Target, the divalent-cation tolerance protein CutA from the Terrabacteria group: MGHLQVIVSIDSREGAERIARALVEARLVACFQVLGPMRSIYRWKGEIEQADEWLCLAKTTTERFDELRERLVVLHPYDNPEIIATPIVAGHADYLQWITTETAPTVRS

Starting antibody Fv: VH: QVQLVESGGGVVQPGRSLRLSCAASGFVVELQRMHWVRQTPDRGLEWVAIIEAGEGKKFYADSVKGRFTISRDNYKNTLYLQMNSLRAEDTAVYFCAREFRFGPHWIGIAYWGQGTLVTVSS VL: DIQMTQSPSTLSASVGDRVTITCRASQSISNELAWYQQKPGKAPKLLIYKASFLHTGVPSRFSGSGSGTEFTLTISGLQPDDFVTYYCLQDYNLFTFGQGTKVEIK

Predicted starting complex, target first:
């Protein structure tokens, strides 16, 4: 079971928090941390541009990532959103287990 | 995937009212800039109205100002156009449309529904 | 309101031709102009935004230029699917479409 930190950026704190609640409720992430504002500096159409954005860090599993990405594309206001994952190669065992537990799909019998 | 499906078109007499609906899927209507655009064979494309993302500030073409109201239901993820005091010149195919957004940049109207026909005749 | 005058109204050409369509604004609109293609029975498709930038997935045979009051769409090497109608749109102050240009096969 692999654990992932997923990076998302967005143009508003309110949008970030709306996404966070929806994803936690859907058990697609164990948490979704909202940091900001941050200043994004980037090249756009030959010019260096800047914007204020919020950086979001989510904790999930490799098994949940495809569904998480699909839900993020719907919830996110950008048509080309930053949604990238990095592997969590080590962590506090109880914390890693918490990520696994809180992202396990609900099962009915 | 982004889908927009208009409904509510039909034949009405001048002076009457009609409400168009646009069911959206694949995105959150509240977060987008949403438009109504209409088209006739003779006059081509004509922009009608916009509702802005977030708080939903509204703007209208002069030809419909005071008669048409754009709105949305964020729970149903649906856009509306209330058309009052209809005139013969309002006869057109009405498109629901959404702007494309690349990062923080609004690019322009890029997603369109199939259109719904409104015919105003006596 | 800003008025957009598009010319010509109809243009006859052959596959492989290079054609140019012009839009003029009644006042300066900086680079706030888009170009749309529309096939019969279909919704419009965004080609060019901000006068000169290709929208995602648009073939490079389409190009746009201009600023201020005069703008052009150029199609280099017309393909069979290009014999359709084109509209400009200003979005500097609200939104105004041009009257359209129908490109017909000669």
């Amino acid at each position: 079971m692999g654990h992932l930190q997923v990076i998302v950026s967005i143009d508003s704190r309110e949008g970030a928090e709306r996404i966070a609640r929806a994803l936690v409720e859907a058990r697609l992430v164990a948490c979704f941390q909202v940091l900001g504002p941050m200043r994004s500096i980037y090249r756009w159409k030959g010019e260096i541009e800047q914007a204020d954005e919020w950086l979001c860090l989510a904790k999930t599993t490799t098994e949940r990532f495809d569904e998480l990405r699909e839900r993020l594309v719907v919830l996110h206001p950008y048509d080309n959103p930053e949604i990238i994952a990095t592997p969590i190669v080590a962590g506090h065992a109880d914390y890693l287990q918490w990520i696994t537990t809180e992202t396990a799909p609900t099962v009915r019998s | 995937q982004v889908q927009l499906v208009e409904s509510g078109g039909g034949v009405v007499q001048p002076g009457r009212s009609l409400r168009l609906s646009c069911a959206a899927s694949g995105f959150v209507v509240e977060l987008q800039r949403m438009h109504w655009v209409r088209q006739t064979p003779d006059r081509g494309l004509e922009w009608v109205a916009i509702i802005e993302a977030g708080e939903g500030k509204k703007f209208y073409a002069d030809s419909v100002k005071g008669r048409f109201t754009i709105s949305r239901d964020n729970y149903k993820n649906t856009l509306y156009l209330q058309m009052n005091s209809l005139r013969a010149e309002d006869t057109a195919v009405y498109f629901c449309a959404r702007e494309f957004r690349f990062g923080p940049h609004w690019i322009g109207i890029a997603y369109w529904g199939q259109g719904t026909l409104v015919t105003v005749s006596s | 309101d800003i008025q957009m005058t598009q010319s010509p109204s109809t243009l006859s050409a052959s596959v492989g031709d290079r054609v140019t369509i012009t839009c003029r604004a009644s006042q300066s609109i900086s680079n706030e102009l888009a170009w749309y293609q529309q096939k019969p029975g279909k919704a419009p498709k965004l080609l060019i935004y901000k006068a000169s930038f290709l929208h995602t997935g648009v073939p490079s045979r389409f190009s746009g230029s201009g600023s201020g009051t005069e703008f052009t769409l150029t199609i280099s090497g017309l393909q069979p699917d290009d014999f359709v109608t084109y509209y400009c749109l200003q979005d500097y102050n609200l939104f105004t479409f041009g009257q359209g240009t129908k490109v017909e096969i000669k």

The site on CutA combines strand residues, including Y42, W44 and E53, with loop residues D11, K45 and H76 to N80, and the helical V73 to L75. Antibody positions are numbered sequentially along each chain, and the parent sequence is always the best design so far. Every structure and effect described here is computed, and none is measured.

## Design 1: position 105

Heavy-chain H105, in CDR-H3, hydrogen-bonds to target Y42 and rests against Y42, W44 and E49. What does H to F at position 105 do?

Prediction: The mutation destabilizes the complex. F keeps the packing, and heavy-chain E30 gains a salt bridge to target R18, but the hydrogen bond disappears, which probably explains the loss.

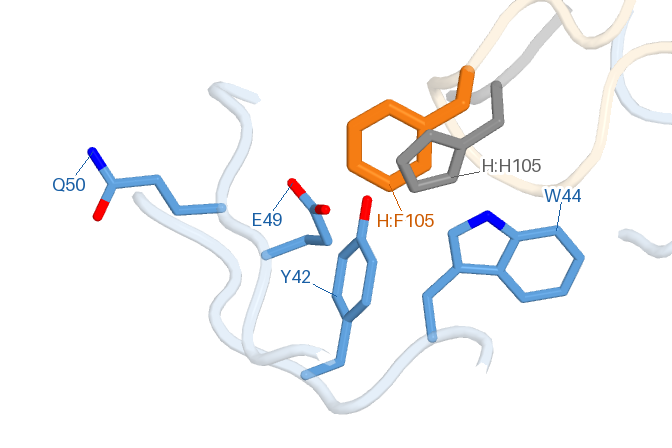
Heavy-chain H to F at position 105 near target Y42, W44 and E49, with the old side chain gray, the new one orange and target residues blue. Throughout, dashed lines are the polar contacts of just the one model drawn; only those that persist from model to model count as bonds in the text.

## Design 2: position 100

Heavy-chain F100 lies against target D79. How does F to R at position 100 fare?

Prediction: It comes out behind, despite new salt bridges to D79 and between heavy-chain E30 and target R18. Heavy-chain R98 already pairs with D79, so a ring may be more useful here than another charge.

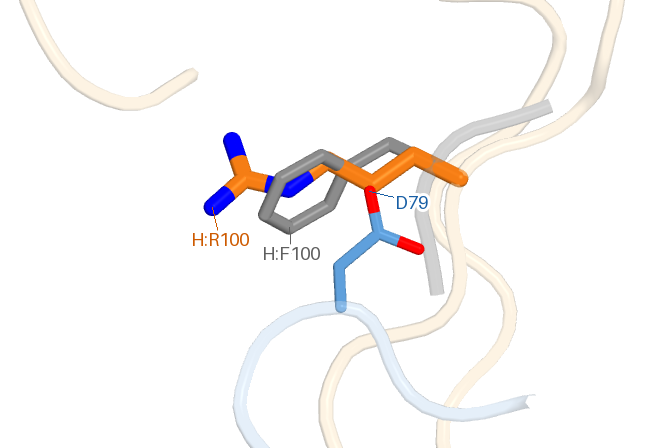
Heavy-chain F to R at position 100, beside target D79.

## Design 3: position 100

What if the heavy-chain ring against target D79 gains a hydroxyl, through F to Y at position 100?

Prediction: Binding is essentially unchanged. Y makes the same contact, and its hydroxyl finds no partner on the target.

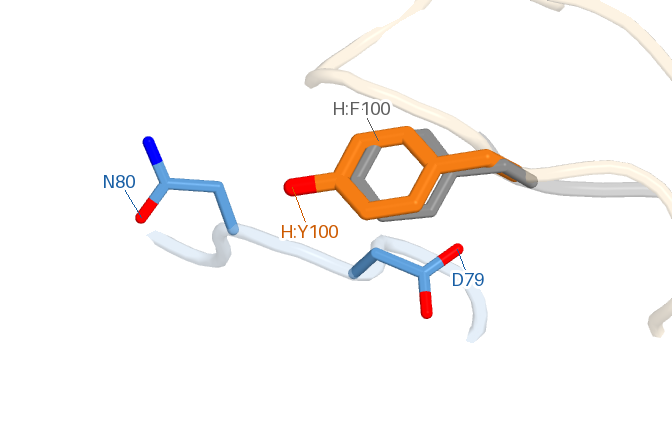
Heavy-chain F to Y at position 100, with target D79 and N80.

## Design 4: positions 101 and 49

Heavy-chain R101 forms a salt bridge with target D11, contacts Y78 and hydrogen-bonds through its backbone to D79. Light-chain framework residue Y49 touches and hydrogen-bonds to target K45. What follows from R to E at position 101 with Y to L at position 49?

Prediction: This is expected to be a much weaker binder, and it cannot be placed reliably on the target. A negative charge near D11 and D79 is a plausible cause, though both mutations may contribute.

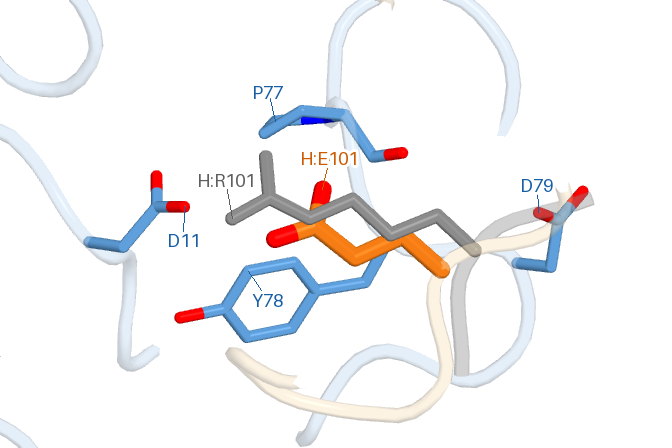
Heavy-chain R to E at position 101, among target D11, Y78 and D79.

## Design 5: position 26

Heavy-chain G26, in CDR-H1, only grazes target V73 and V74. Does G to W at position 26 matter?

Prediction: The design finishes about level with the parent sequence. W settles against V74, but this added contact seems to be worth little.

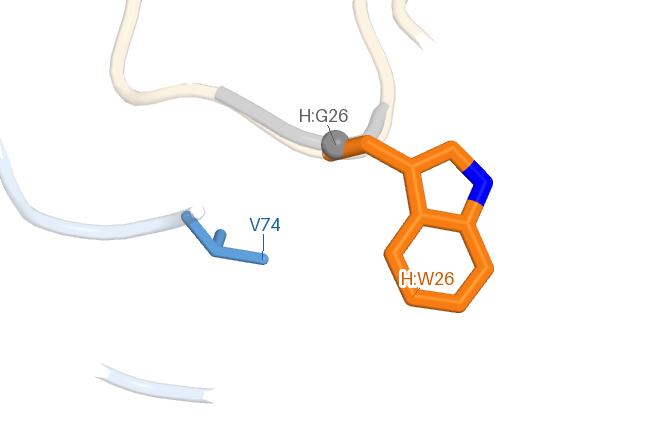
Heavy-chain G to W at position 26, beside target V74.

## Design 6: positions 101 and 105

Heavy-chain R101 engages target D11, Y78 and D79, while H105 meets Y42, W44 and E49. What happens with R to L at position 101 and H to I at position 105?

Prediction: Binding is reduced, and the modelled arrangement is uncertain. These hydrocarbon side chains cannot supply the salt bridge or the hydrogen bond to Y42, and either loss could matter.

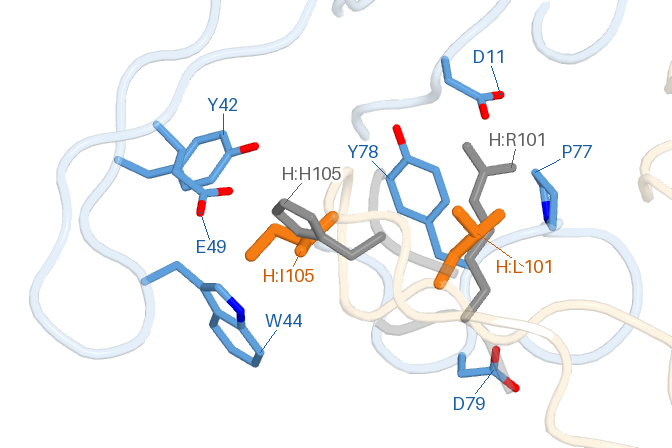
Heavy-chain R to L at position 101 and H to I at position 105, with target D11, Y42, W44 and D79.

## Design 7: position 103

Heavy-chain G103 brushes target Y78. What is the effect of G to R at position 103?

Prediction: The mutation stabilizes the complex and enters the parent sequence. R lies against Y42 and Y78 and forms a salt bridge with E53, while heavy-chain F102 gains contact with Y42. A long, positive side chain appears to suit an aromatic patch with an acid within reach.

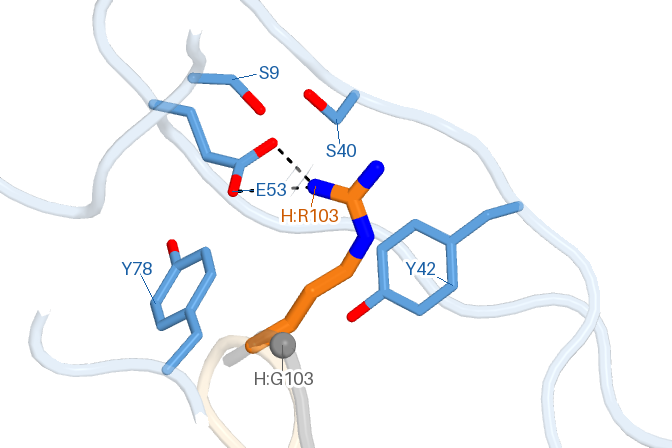
Heavy-chain G to R at position 103, among target Y42, E53 and Y78.

## Design 8: positions 102 and 49

Heavy-chain F102 contacts target Y42, W44 and N80, and light-chain Y49 now rests on W44 and K45. How do F to D at position 102 and Y to S at position 49 play out?

Prediction: Binding is about the same. S loses steady contact, but D hydrogen-bonds to W44 and heavy-chain P104 reaches Y42, perhaps compensating for the missing rings.

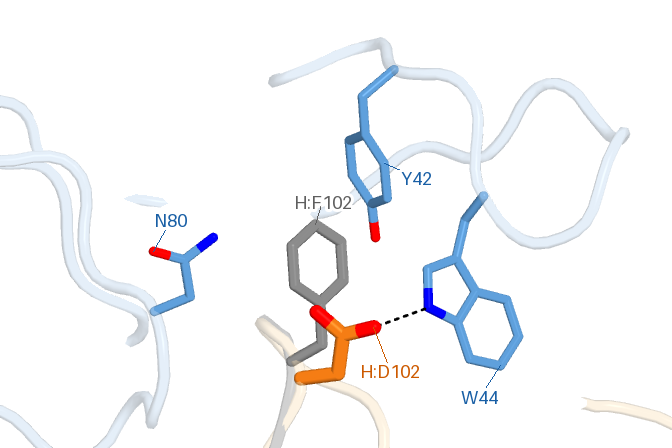
Heavy-chain F to D at position 102, near target Y42, W44 and N80.

## Design 9: positions 103 and 53

Heavy-chain R103 spans target Y42, Y78 and E53, and light-chain F53, in CDR-L2, leans on K45. What comes of R to N at position 103 with F to V at position 53?

Prediction: The design falls far behind, with no dependable binding geometry. Short, neutral N cannot replace the salt bridge, although the smaller light-chain residue may share the blame.

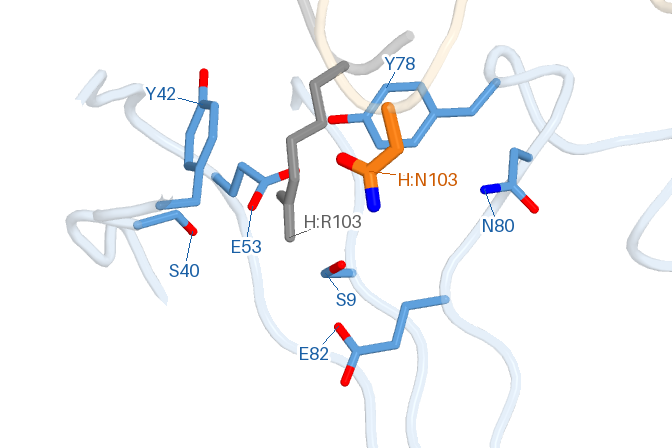
Heavy-chain R to N at position 103, with target Y42, E53 and Y78.

## Design 10: positions 26 and 100

Heavy-chain G26 skims target V73 and V74, and F100 covers D79. What about G to V at position 26 with F to G at position 100?

Prediction: A weaker binder is expected. V remains marginal and G hardly reaches D79, though heavy-chain R101 picks up target P77. Since position 26 tolerates even W, the missing ring is the likelier cause.

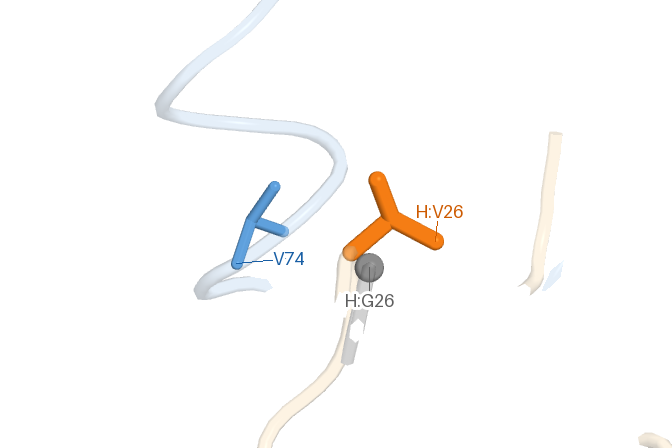
Heavy-chain G to V at position 26, beside target V74.

## Design 11: positions 100 and 101

Heavy-chain F100 and R101 both meet target D79, and R101 also reaches D11 and Y78. How does the loop respond to F to P at position 100 and R to Q at position 101?

Prediction: The complex is greatly destabilized, and its structure is unclear. P may distort the backbone near D79, while Q lacks the charge to pair with D11.

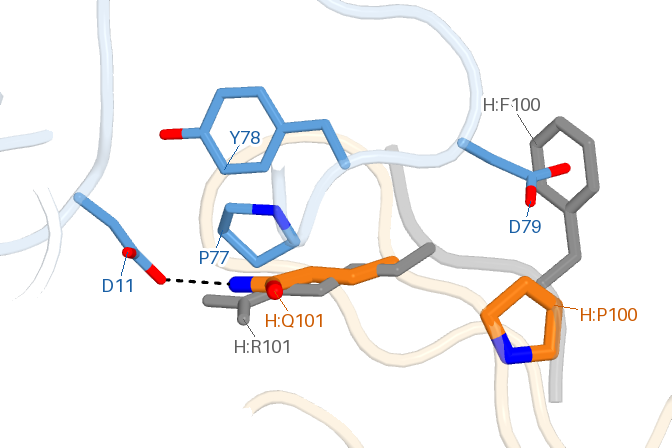
Heavy-chain F to P at position 100 and R to Q at position 101, near target D11, Y78 and D79.

## Design 12: positions 100 and 101

With the same heavy-chain contacts to target D11, Y78 and D79 in play, what do F to Y at position 100 and R to K at position 101 do?

Prediction: Binding is improved, and both mutations carry forward. Y stays against D79, while K preserves the contacts of R and adds P77. Heavy-chain H105 loses touch with target E49. Y alone made little difference earlier, so K, or the pairing, probably provides the gain.

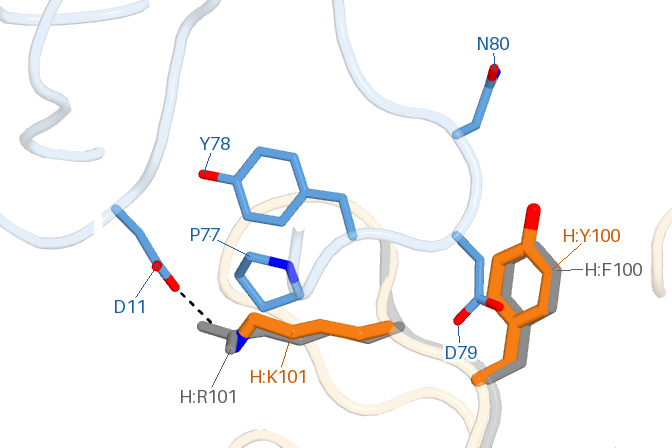
Heavy-chain F to Y at position 100 and R to K at position 101, near target D11, P77 and D79.

## Design 13: position 27

Heavy-chain F27 makes only glancing contact with target V74. Does F to I at position 27 change anything?

Prediction: It comes out behind. I touches V74 just as lightly, but heavy-chain Q32 loses its hydrogen bond to the backbone of target P77. The ring may help hold CDR-H1 in shape.

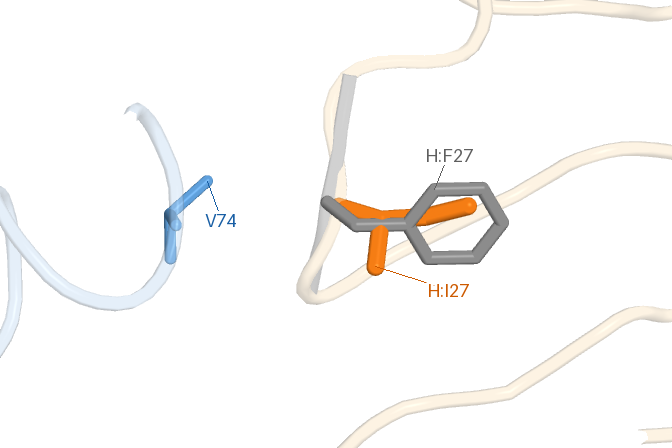
Heavy-chain F to I at position 27, near target V74.

## Design 14: positions 31 and 107

Heavy-chain L31 sits against target P77, and I107 by now has no consistent target contact. What results from L to V at position 31 and I to V at position 107?

Prediction: This is expected to be a stronger binder, and it becomes the parent sequence. V31 keeps the P77 contact and V107 grazes target W44. These small differences do not explain the gain or show which mutation supplies it.

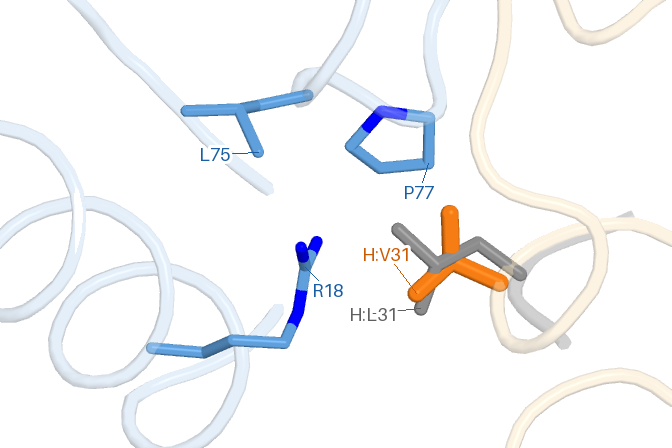
Heavy-chain L to V at position 31, with target R18, L75 and P77.

## Design 15: positions 103 and 53

Heavy-chain R103 now hydrogen-bonds to target S40 besides engaging Y42, Y78 and E53. Light-chain F53 contacts K45. How do R to S at position 103 and F to L at position 53 compare?

Prediction: Binding is sharply reduced. S retains only Y78, and heavy-chain F102 trades target Y42 for N80. L still touches K45, which points to position 103 as the likely source.

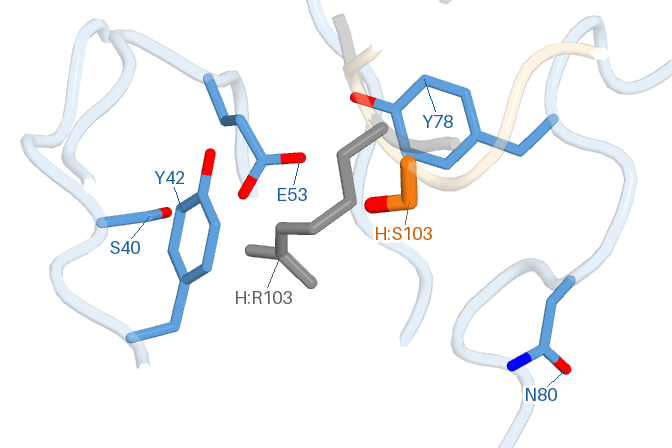
Heavy-chain R to S at position 103, among target S40, Y42, E53 and Y78.

## Design 16: positions 34 and 31

Neither heavy-chain M34 nor light-chain N31 touches the target steadily. What do M to L at position 34 and N to S at position 31 bring?

Prediction: Binding is effectively unchanged, consistent with both replacements also staying off the interface.

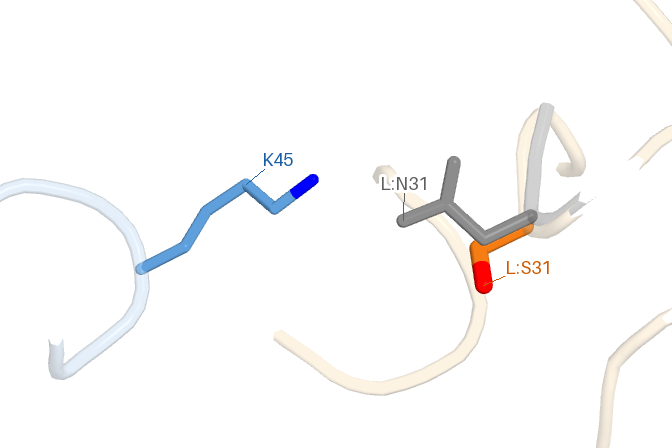
Light-chain N to S at position 31, with target K45.

## Design 17: position 55

Light-chain H55, in CDR-L2, has no lasting target contact. What does H to F at position 55 do?

Prediction: The design roughly ties with the parent sequence. F makes no steady contact either, and a new hydrogen bond from heavy-chain H105 to target W44 brings no evident benefit.

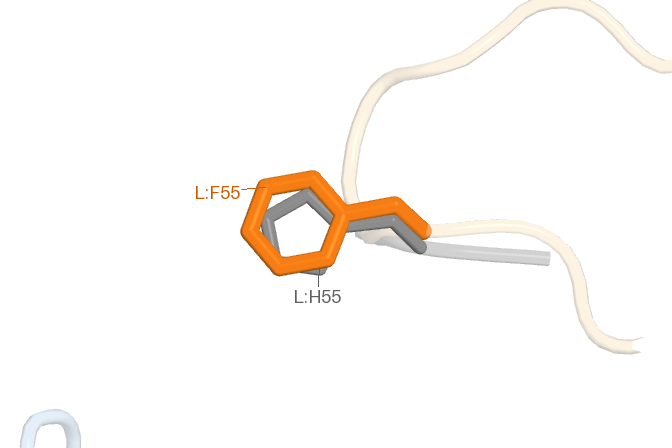
Light-chain H to F at position 55, with no target residue close enough to draw.

## Design 18: positions 101 and 102

Heavy-chain K101 engages target D11 and P77 to D79, while F102 lies against Y42 and W44. What happens with K to R at position 101 and F to I at position 102?

Prediction: The pair destabilizes the complex. R loses P77 and I loses Y42, despite new hydrogen bonds from heavy-chain H105 to target W44 and E49 and from light-chain Y49 to K45. Design 8 tolerated removing the ring at 102, so the return to R may be part of the cost.

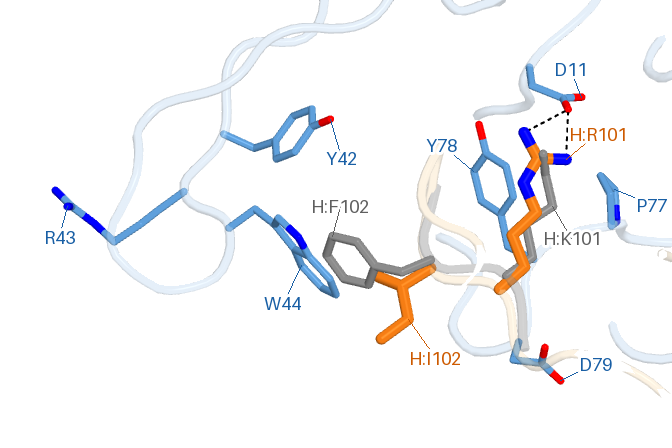
Heavy-chain K to R at position 101 and F to I at position 102, near target D11, Y42, W44 and P77.

## What the predictions favor

The best overall is design 14: VH: QVQLVESGGGVVQPGRSLRLSCAASGFVVEVQRMHWVRQTPDRGLEWVAIIEAGEGKKFYADSVKGRFTISRDNYKNTLYLQMNSLRAEDTAVYFCAREYKFRPHWVGIAYWGQGTLVTVSS VL: DIQMTQSPSTLSASVGDRVTITCRASQSISNELAWYQQKPGKAPKLLIYKASFLHTGVPSRFSGSGSGTEFTLTISGLQPDDFVTYYCLQDYNLFTFGQGTKVEIK

It carries heavy-chain V31, Y100, K101, R103 and V107. Its interface is modelled with confidence, and it is predicted to bind far better than the starting antibody.

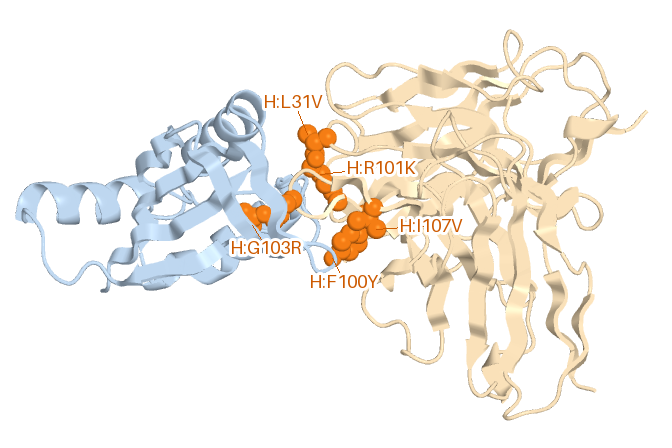
The final complex, with the target pale blue, the antibody pale orange and side chains that differ from the start as orange spheres.

Heavy-chain CDR-H3 carries most of the interface. The predictions favor a positive residue at 101 for target D11, preferably K alongside Y100, and R at 103 to reach across Y42 and Y78 to E53. They also favor an aromatic ring at 100 against D79 and the hydrogen-bonding H at 105 for Y42. Heavy-chain R98 and Y111 complete the contacts around D79.

In CDR-H1, the favored arrangement keeps F27, with V28 against target V74 and L75 and with V31 and Q32 at P77. Heavy-chain position 26 and light-chain position 55 appear tolerant.

The predictions argue against acidic or neutral residues at heavy-chain 101 and short ones at 103, although these were tried only alongside other mutations. They also discourage giving up the ring at 100, even for an extra salt bridge.